# Side-chain substitutions in a minibinder against a Sulfolobaceae RNA-binding protein

A tyrosine stood at one end of the binding site on this RNA-binding protein from Sulfolobaceae. Beyond its ring ran a helical stretch of hydrophobic side chains bordered by acidic ones, facing a 90-residue minibinder. All structures and binding effects described here were computed rather than measured, and may be mistaken.

Target sequence: MKLSNLSIIIFCHETENKDKILVALGDFFGSILKSSELIETKAEGHYGNSIEIIEYKLSGKNATEVANKIFNSFDYADLILLLSTLDERMEGSKLHLRIDKQRFIAEKKISLKDGDDIIKIIMSFKGKVTEQLKEELKQIANRNLHT

Starting binder sequence: GLSIFERIMFALIRFLMANGLINEEHAQALERLFRHVKRQRIRAGIPDNAESNKRAIRKVFKKFYAVIGLADGEEADRIFDRFLREAGVQ

This is the structural model for those sequences.
Amino acid sequence: MKLSNLSIIIFCHETENKDKILVALGDFFGSILKSSELIETKAEGHYGNSIEIIEYKLSGKNATEVANKIFNSFDYADLILLLSTLDERMEGSKLHLRIDKQRFIAEKKISLKDGDDIIKIIMSFKGKVTEQLKEELKQIANRNLHT
Amino acid sequence: GLSIFERIMFALIRFLMANGLINEEHAQALERLFRHVKRQRIRAGIPDNAESNKRAIRKVFKKFYAVIGLADGEEADRIFDRFLREAGVQ
């Protein structure tokens, strides 16, 4: 499957160590992240606290490569959860993923999380791909079950 | 303690494993899915009611079974009905 673009969005609270987040992203994604457009925005939270919004935007082949790395990084239980909840995560041709931020920073592991304190990943696919995506995710899950 | 939802979901998982219908990796995935659904039900204000929980757990089980490619929805319903009878979940 091919993507038009992919966004990795992190909300960094003023008490968090931004450098740990950036190091983890670099360690996991490697040099392909250097071809991204990096957007940093400061915002004021509900209680007057400063929040930095960090966005990495990738397009075309690089977006597709990053998406494949993410999908192949899920363990079996997360792939089944993703498959079982895929329709609620799709908005048109966009897939919205919520990834455990703290586990990613600590372990460099992609894992699904409900609730807050997450890394948001938005994947924009070329065309209607829900059924094709289900099939690809099933193939990844079957390989992970056997390995 | 455990909620009524959790008691039914764990009883189902034990039943499925004891009957060789799922393996350990399936059991872990199913528990993750049930906990996701329980959280959604709590957000929606749905009370911890045995009959409502059984309906939700059946629906989740059927979806899970289809995802892992083991059987169609009719077989999943037959398995769940057997679970309700044999495990004494009323």
């Amino acid at each position: 499957m091919k993507l038009s673009n992919l966004s990795i969005i992190i909300f960094c609270h003023e008490t968090e160590n931004k450098d740990k987040i950036l190091v983890a992203l670099g360690d996991f994604f490697g040099s392909i992240l250097k071809s991204s457009e990096l957007i940093e925005t400061k915002a004021e939270g509900h209680y007057g606290n400063s929040i930095e919004i960090i966005e990495y935007k990738l397009s075309g082949k690089n977006a597709t490569e990053v998406a494949n790395k993410i999908f192949n990084s899920f363990d079996y239980a997360d792939l089944i959860l993703l498959l079982s909840t895929l329709d609620e995560r799709m908005e048109g041709s966009k897939l919205h993923l919520r990834i455990d931020k703290q586990r990613f920073i600590a372990e460099k592991k992609i894992s699904l999380k409900d609730g807050d304190d997450i890394i948001k990943i938005i994947m924009s696919f070329k065309g209607k791909v829900t059924e094709q995506l289900k099939e690809e995710l099933k193939q990844i899950a079957n390989r992970n079950l056997h390995t | 303690g455990l909620s009524i939802f959790e008691r039914i979901m764990f009883a189902l998982i034990r039943f499925l494993m004891a009957n060789g219908l799922i393996n350990e990796e399936h059991a872990q995935a199913l528990e993750r899915l049930f906990r996701h659904v329980k959280r959604q039900r709590i957000r929606a204000g749905i009370p911890d009611n045995a009959e409502s929980n059984k309906r939700a757990i059946r629906k989740v089980f059927k979806k899970f079974y289809a995802v892992i490619g083991l059987a169609d929805g009719e077989e999943a319903d037959r398995i769940f009905d057997r679970f309700l009878r044999e495990a004494g979940v009323q």

Binder helices 2 and 3 formed the interface. Each variant was made from the parent sequence, meaning the best design up to that point, and compared with it.

## R43H

Scoring R43H suggested essentially unchanged binding to the target. On binder helix 2, R43 only grazed target D114 and G115, and histidine made no lasting contact. There was probably little to lose at this peripheral position, and the parent sequence kept its arginine.

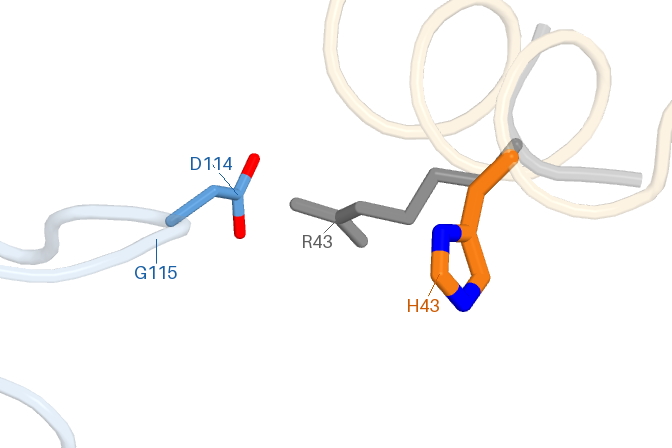
R43H near target D114 and G115, with the old side chain in gray, the new one in orange and target residues in blue. In every panel, a dashed line is a polar contact in that particular model; some don't hold up in repeat predictions, and the text doesn't count them.

## H36K

With H36K in place, the binder fell far short of the parent sequence in predicted binding. H36, on helix 2, had rested against target L81 and T85 while hydrogen-bonding to E88 and D114. The lysine variant could not be placed reliably on the target. A positive charge near these acids was apparently no replacement for a compact ring that both packs and donates hydrogen bonds.

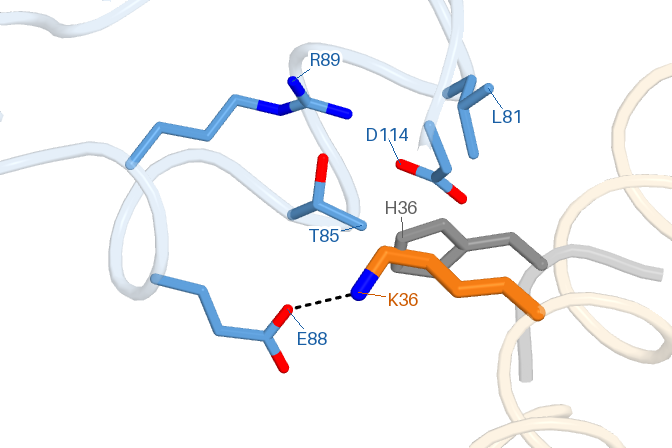
H36K among target L81, T85, E88, R89 and D114.

## H36S

Predicted binding with H36S dropped steeply, and no dependable bound arrangement emerged. Serine can form hydrogen bonds, but it was probably too short to span target E88 and D114 or cover L81. Together with lysine, it pointed to the importance of histidine's shape, and H36 stayed.

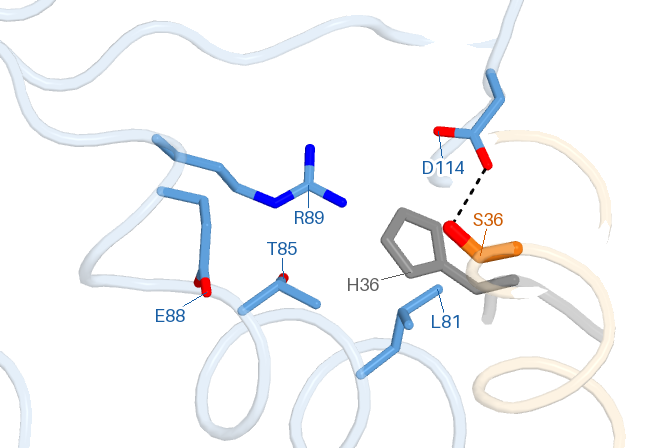
H36S among target L81, T85, E88, R89 and D114.

## R32V/V67K

All told, the R32V/V67K variant was predicted to bind much more weakly, and its position on the target was uncertain. R32V removed the helix 2 charge that had paired with target D78. V67K put a charge on helix 3 where valine had met the hydrophobic target residues I80 and L83. Either could have been costly, and neither was kept.

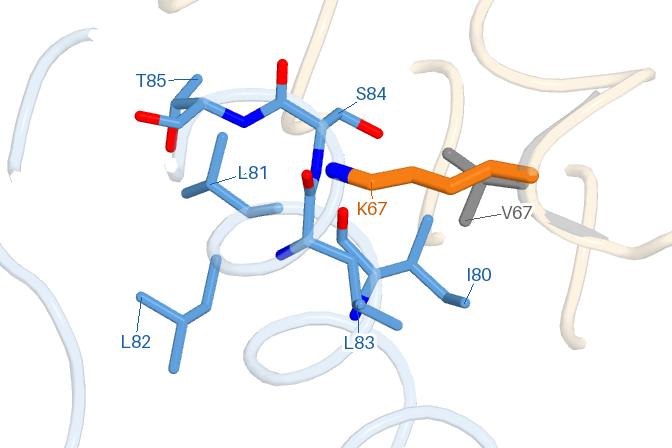
V67K, overlaid on the parent's pose, with target I80 through T85.

## I68W

Scoring I68W suggested far poorer binding. Binder I68, on helix 3, had only brushed target Y76 and I80, which might look like room for a larger residue. Tryptophan, however, left the binder without a well-defined placement. Its bulky ring may have crowded the interface or the binder's own helices, and it was set aside.

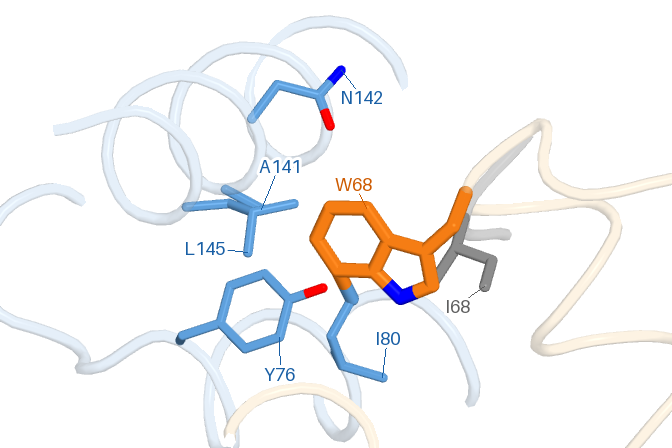
I68W with target Y76, I80, A141, N142 and L145.

## R32K

With R32K in place, the binder outperformed the parent sequence in predicted binding. Lysine preserved arginine's salt bridge to target D78 and added packing against A77 and L81. Its slimmer tip may have let its hydrocarbon stem settle onto that nonpolar surface while the charge still reached the acid. R32K was carried forward.

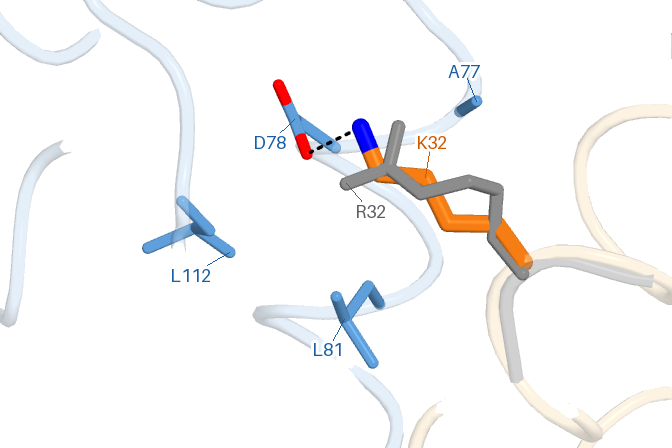
R32K beside target A77, D78, L81 and L112.

## Q28I/A29Q

With Q28I/A29Q, expected binding fell sharply, and the complex could not be modelled with confidence. On helix 2, Q28 had scarcely reached target A77, whereas A29 nestled against Y76, A77 and I80. Crowding by the larger, polar Q29 was a plausible cause, although the substitutions were not tested separately. Both were discarded.

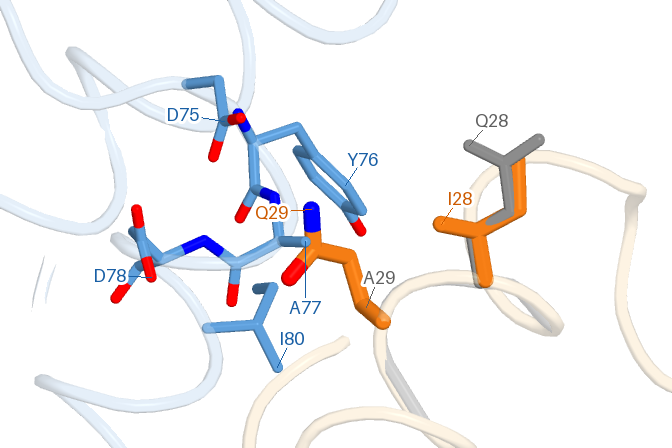
Q28I/A29Q, overlaid on the parent's pose, with target Y76, A77, D78 and I80.

## E25F

Overall, the E25F variant was predicted to bind about as well as the parent sequence. Binder E25, on helix 2, lay against target Y76 and L145, and phenylalanine met the same residues. Exchanging a charge for a hydrophobic ring brought no new partner, and glutamate remained.

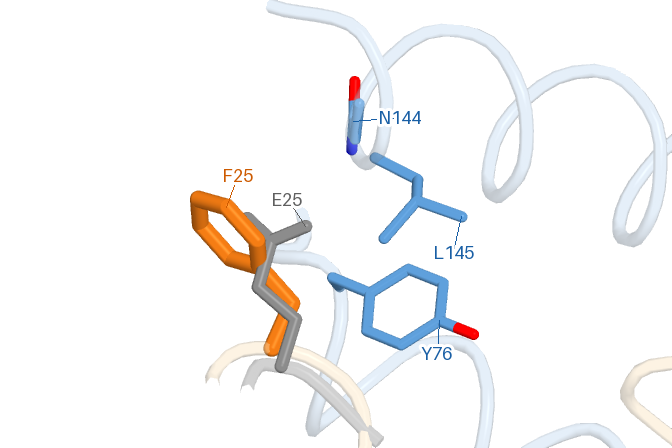
E25F near target Y76, N144 and L145.

## E25Y

Scoring E25Y suggested little change in binding. Tyrosine also leaned on target Y76 and L145, and its hydroxyl found no hydrogen bond across the interface. This edge of the site seemed to tolerate aromatic rings without rewarding them, so the parent sequence stood.

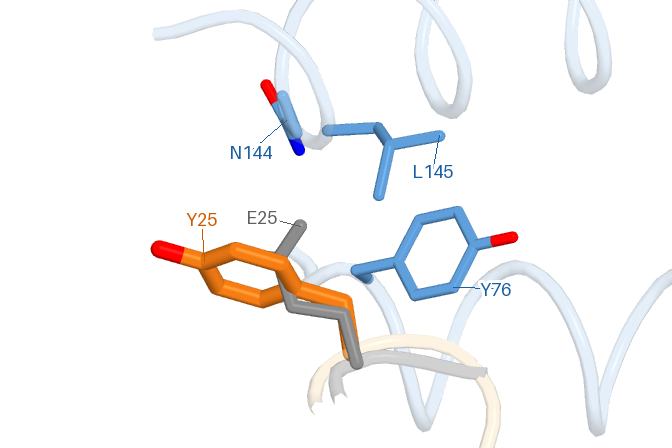
E25Y near target Y76, N144 and L145.

## I68T

With I68T in place, the binder surpassed the parent sequence in modelled binding. Threonine packed against target I80, which isoleucine had only skimmed. Elsewhere, binder E25 left target Y76 for H146, touching that residue and hydrogen-bonding to its backbone. The smaller side chain may have allowed the helices to seat differently. I68T joined R32K in the parent sequence.

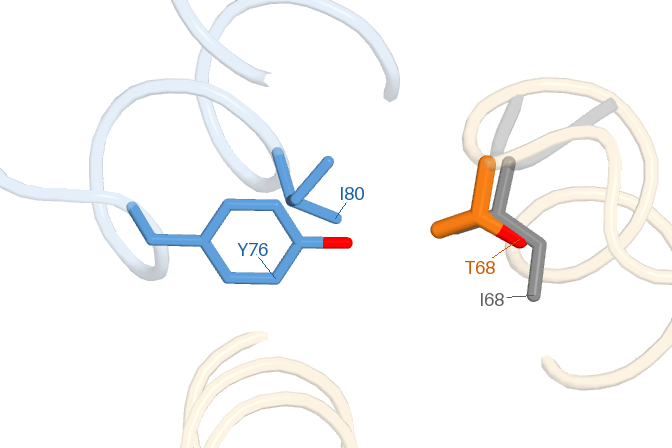
I68T facing target Y76 and I80.

## T68L

Computed binding with T68L went down markedly. Leucine still touched target I80, but neighbouring binder V67 lost its contact there, and binder E25 shifted its packing from target H146 back to Y76. Threonine, which was retained, was the smallest residue tried here, suggesting that fit mattered more than hydrophobic surface.

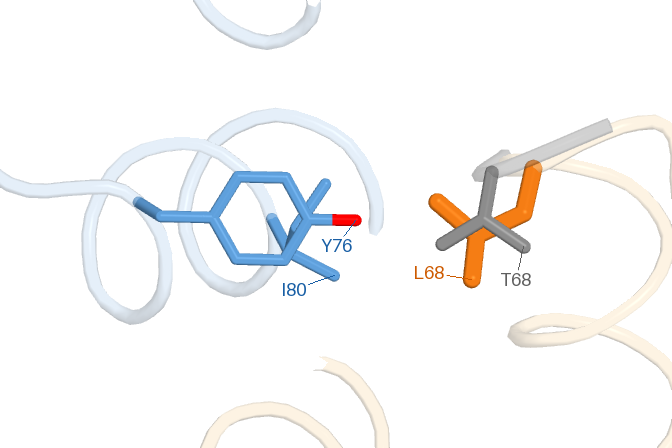
T68L facing target Y76 and I80.

## K63T

On balance, the K63T variant was expected to bind no differently. Binder K63, on helix 3, had packed against target S84 and hydrogen-bonded to its backbone. Threonine kept only the packing, implying that the hydrogen bond contributed little. The substitution was not adopted.

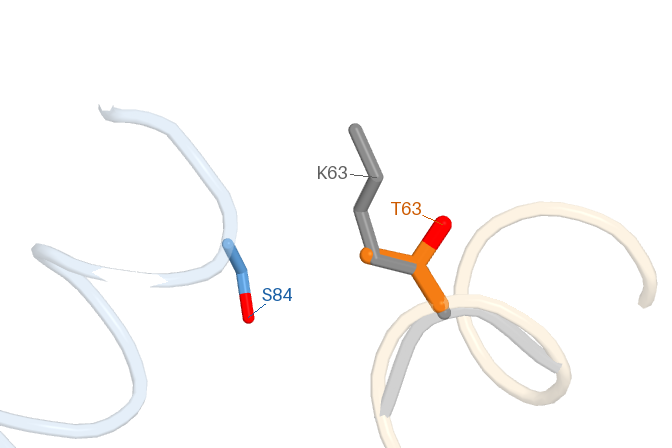
K63T next to target S84.

## K63I

Scoring K63I suggested much the same binding as before. Isoleucine also touched target S84 without the hydrogen bond, and binder E25 lost its contacts with target H146. Such exposed interactions may be worth little because water competes for them. K63 remained.

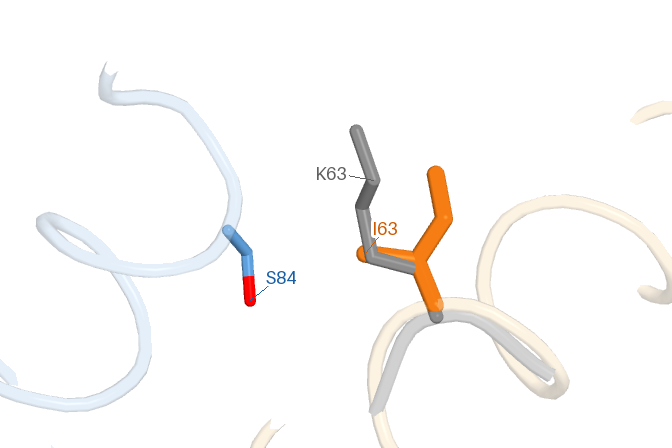
K63I next to target S84.

## A29L/L33I

With A29L/L33I in place, the binder was predicted to trail the parent sequence by a wide margin, and it had no reliable bound orientation. A29L added bulk where alanine fitted against target Y76, A77 and I80. L33I moved a branch closer to the helix 2 backbone, where leucine had met target S84. The pair was rejected. Both variants that enlarged A29 fared badly, hinting at limited space, but neither isolated that position.

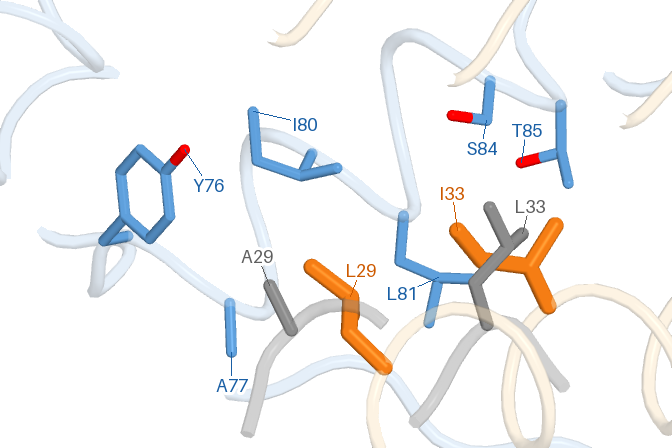
A29L/L33I with target Y76, A77, I80, L81, S84 and T85.

## E25Y in the R32K/I68T background

Predicted binding with E25Y again stayed about level. This time, binder E25 began against target L145 and H146, hydrogen-bonded to the latter's backbone. Tyrosine kept L145 and exchanged H146 for Y76, apparently an even trade, and was not carried forward.

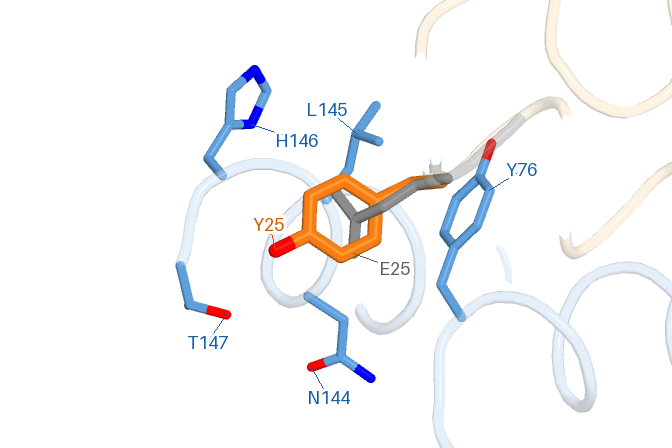
E25Y with target Y76 and N144 through T147.

## V60Y

All told, the V60Y variant was predicted to bind more strongly. Valine on helix 3 had made no persistent target contact, whereas tyrosine packed against target E88 and hydrogen-bonded to it. The ring probably supplied the reach to bring a hydroxyl to this acid. Binder Q40 also gained a hydrogen bond to target D114, and binder L33 met target L81, while binder H36 lost its packing against target T85. V60Y entered the parent sequence.

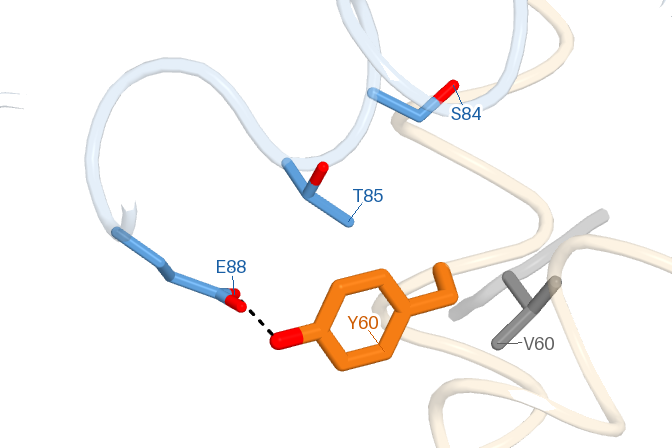
V60Y near target S84, T85 and E88.

## H26L/Y60N

Scoring H26L/Y60N suggested much weaker binding. On helix 2, L26 touched target Y76 as histidine had, but the shorter N60 no longer engaged target E88. The binder also lost contacts from L33, Q40 and K63 to target L81, D114 and S84, respectively, although its H36 gained a hydrogen bond to E88. Removing tyrosine was the likelier cause, but H26L could have contributed. Neither substitution was kept.

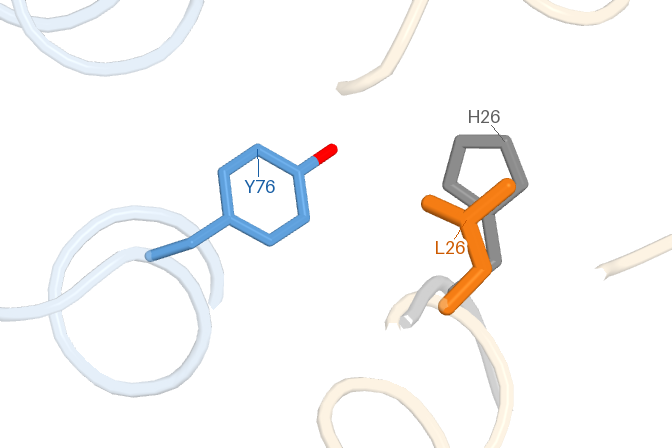
H26L beside target Y76.

## E25A/Y65M

With E25A/Y65M in place, the binder improved on the parent sequence in predicted binding. A25 rested against target Y76, giving up glutamate's contacts with L145 and H146. Position 65, on helix 3, had no sustained target contact before or after. The contacts did not explain the gain, and neither substitution could be credited alone. Both were carried forward.

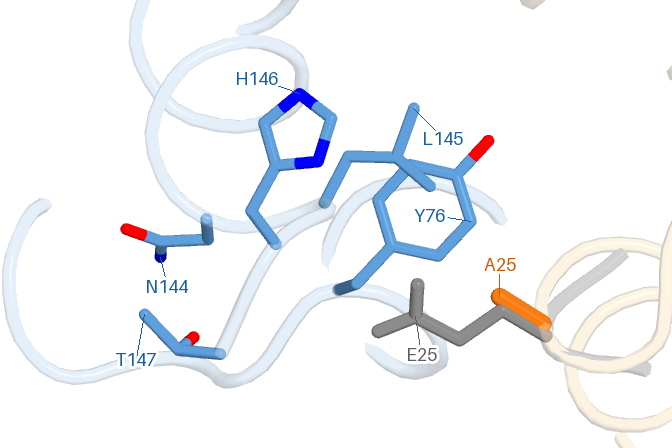
E25A with target Y76 and N144 through T147.

## L33Y

Modelled binding with L33Y went down. Tyrosine kept leucine's contact with target S84 and added T85. Binder H36 gained contacts with target T85 and E88, and binder K63 hydrogen-bonded to the S84 backbone. However, binder Y60 lost its hold on E88, and binder Q40 lost its bond to target D114. Those losses appeared to outweigh the additions, and L33 stayed.

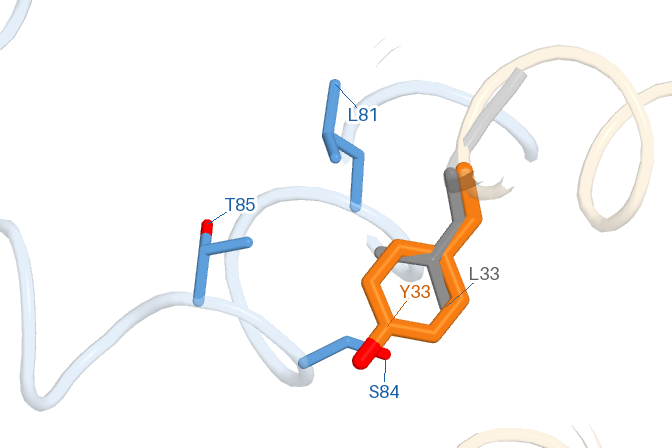
L33Y beside target L81, S84 and T85.

## E25A/R32K/V60Y/Y65M/I68T

The best design overall carried these five substitutions. It was predicted to bind far better than the starting sequence, with a confidently modelled interface.

Final binder sequence: GLSIFERIMFALIRFLMANGLINEAHAQALEKLFRHVKRQRIRAGIPDNAESNKRAIRKYFKKFMAVTGLADGEEADRIFDRFLREAGVQ

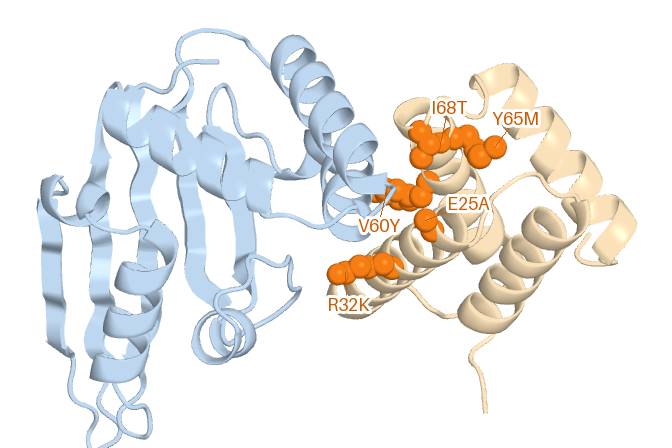
The final complex, with the target in pale blue, the binder in pale orange and the side chains that differ from the start as orange spheres.

## What the target wanted from a binder

The predictions favored close-fitting side chains over the target's hydrophobic stretch. Binder A29, F64, V67 and T68 gathered around target I80, with V67 also reaching L83. Binder A25 and H26 met target Y76, and binder L33 covered target S84.

Along the acidic border, they favored residues that combined packing with a polar interaction: lysine at binder position 32 for target D78, tyrosine at 60 for E88, and histidine at 36 for D114, supported by binder R39 and Q40. Binder positions 25, 43 and 63 tolerated the replacements tried.

The predictions argued against lysine or serine at binder position 36, large side chains at 68 and tyrosine at 33. With less certainty, because the evidence came from paired substitutions, they also argued against enlarging A29, removing the positive charge at 32, shortening Y60 or placing a charge at 67.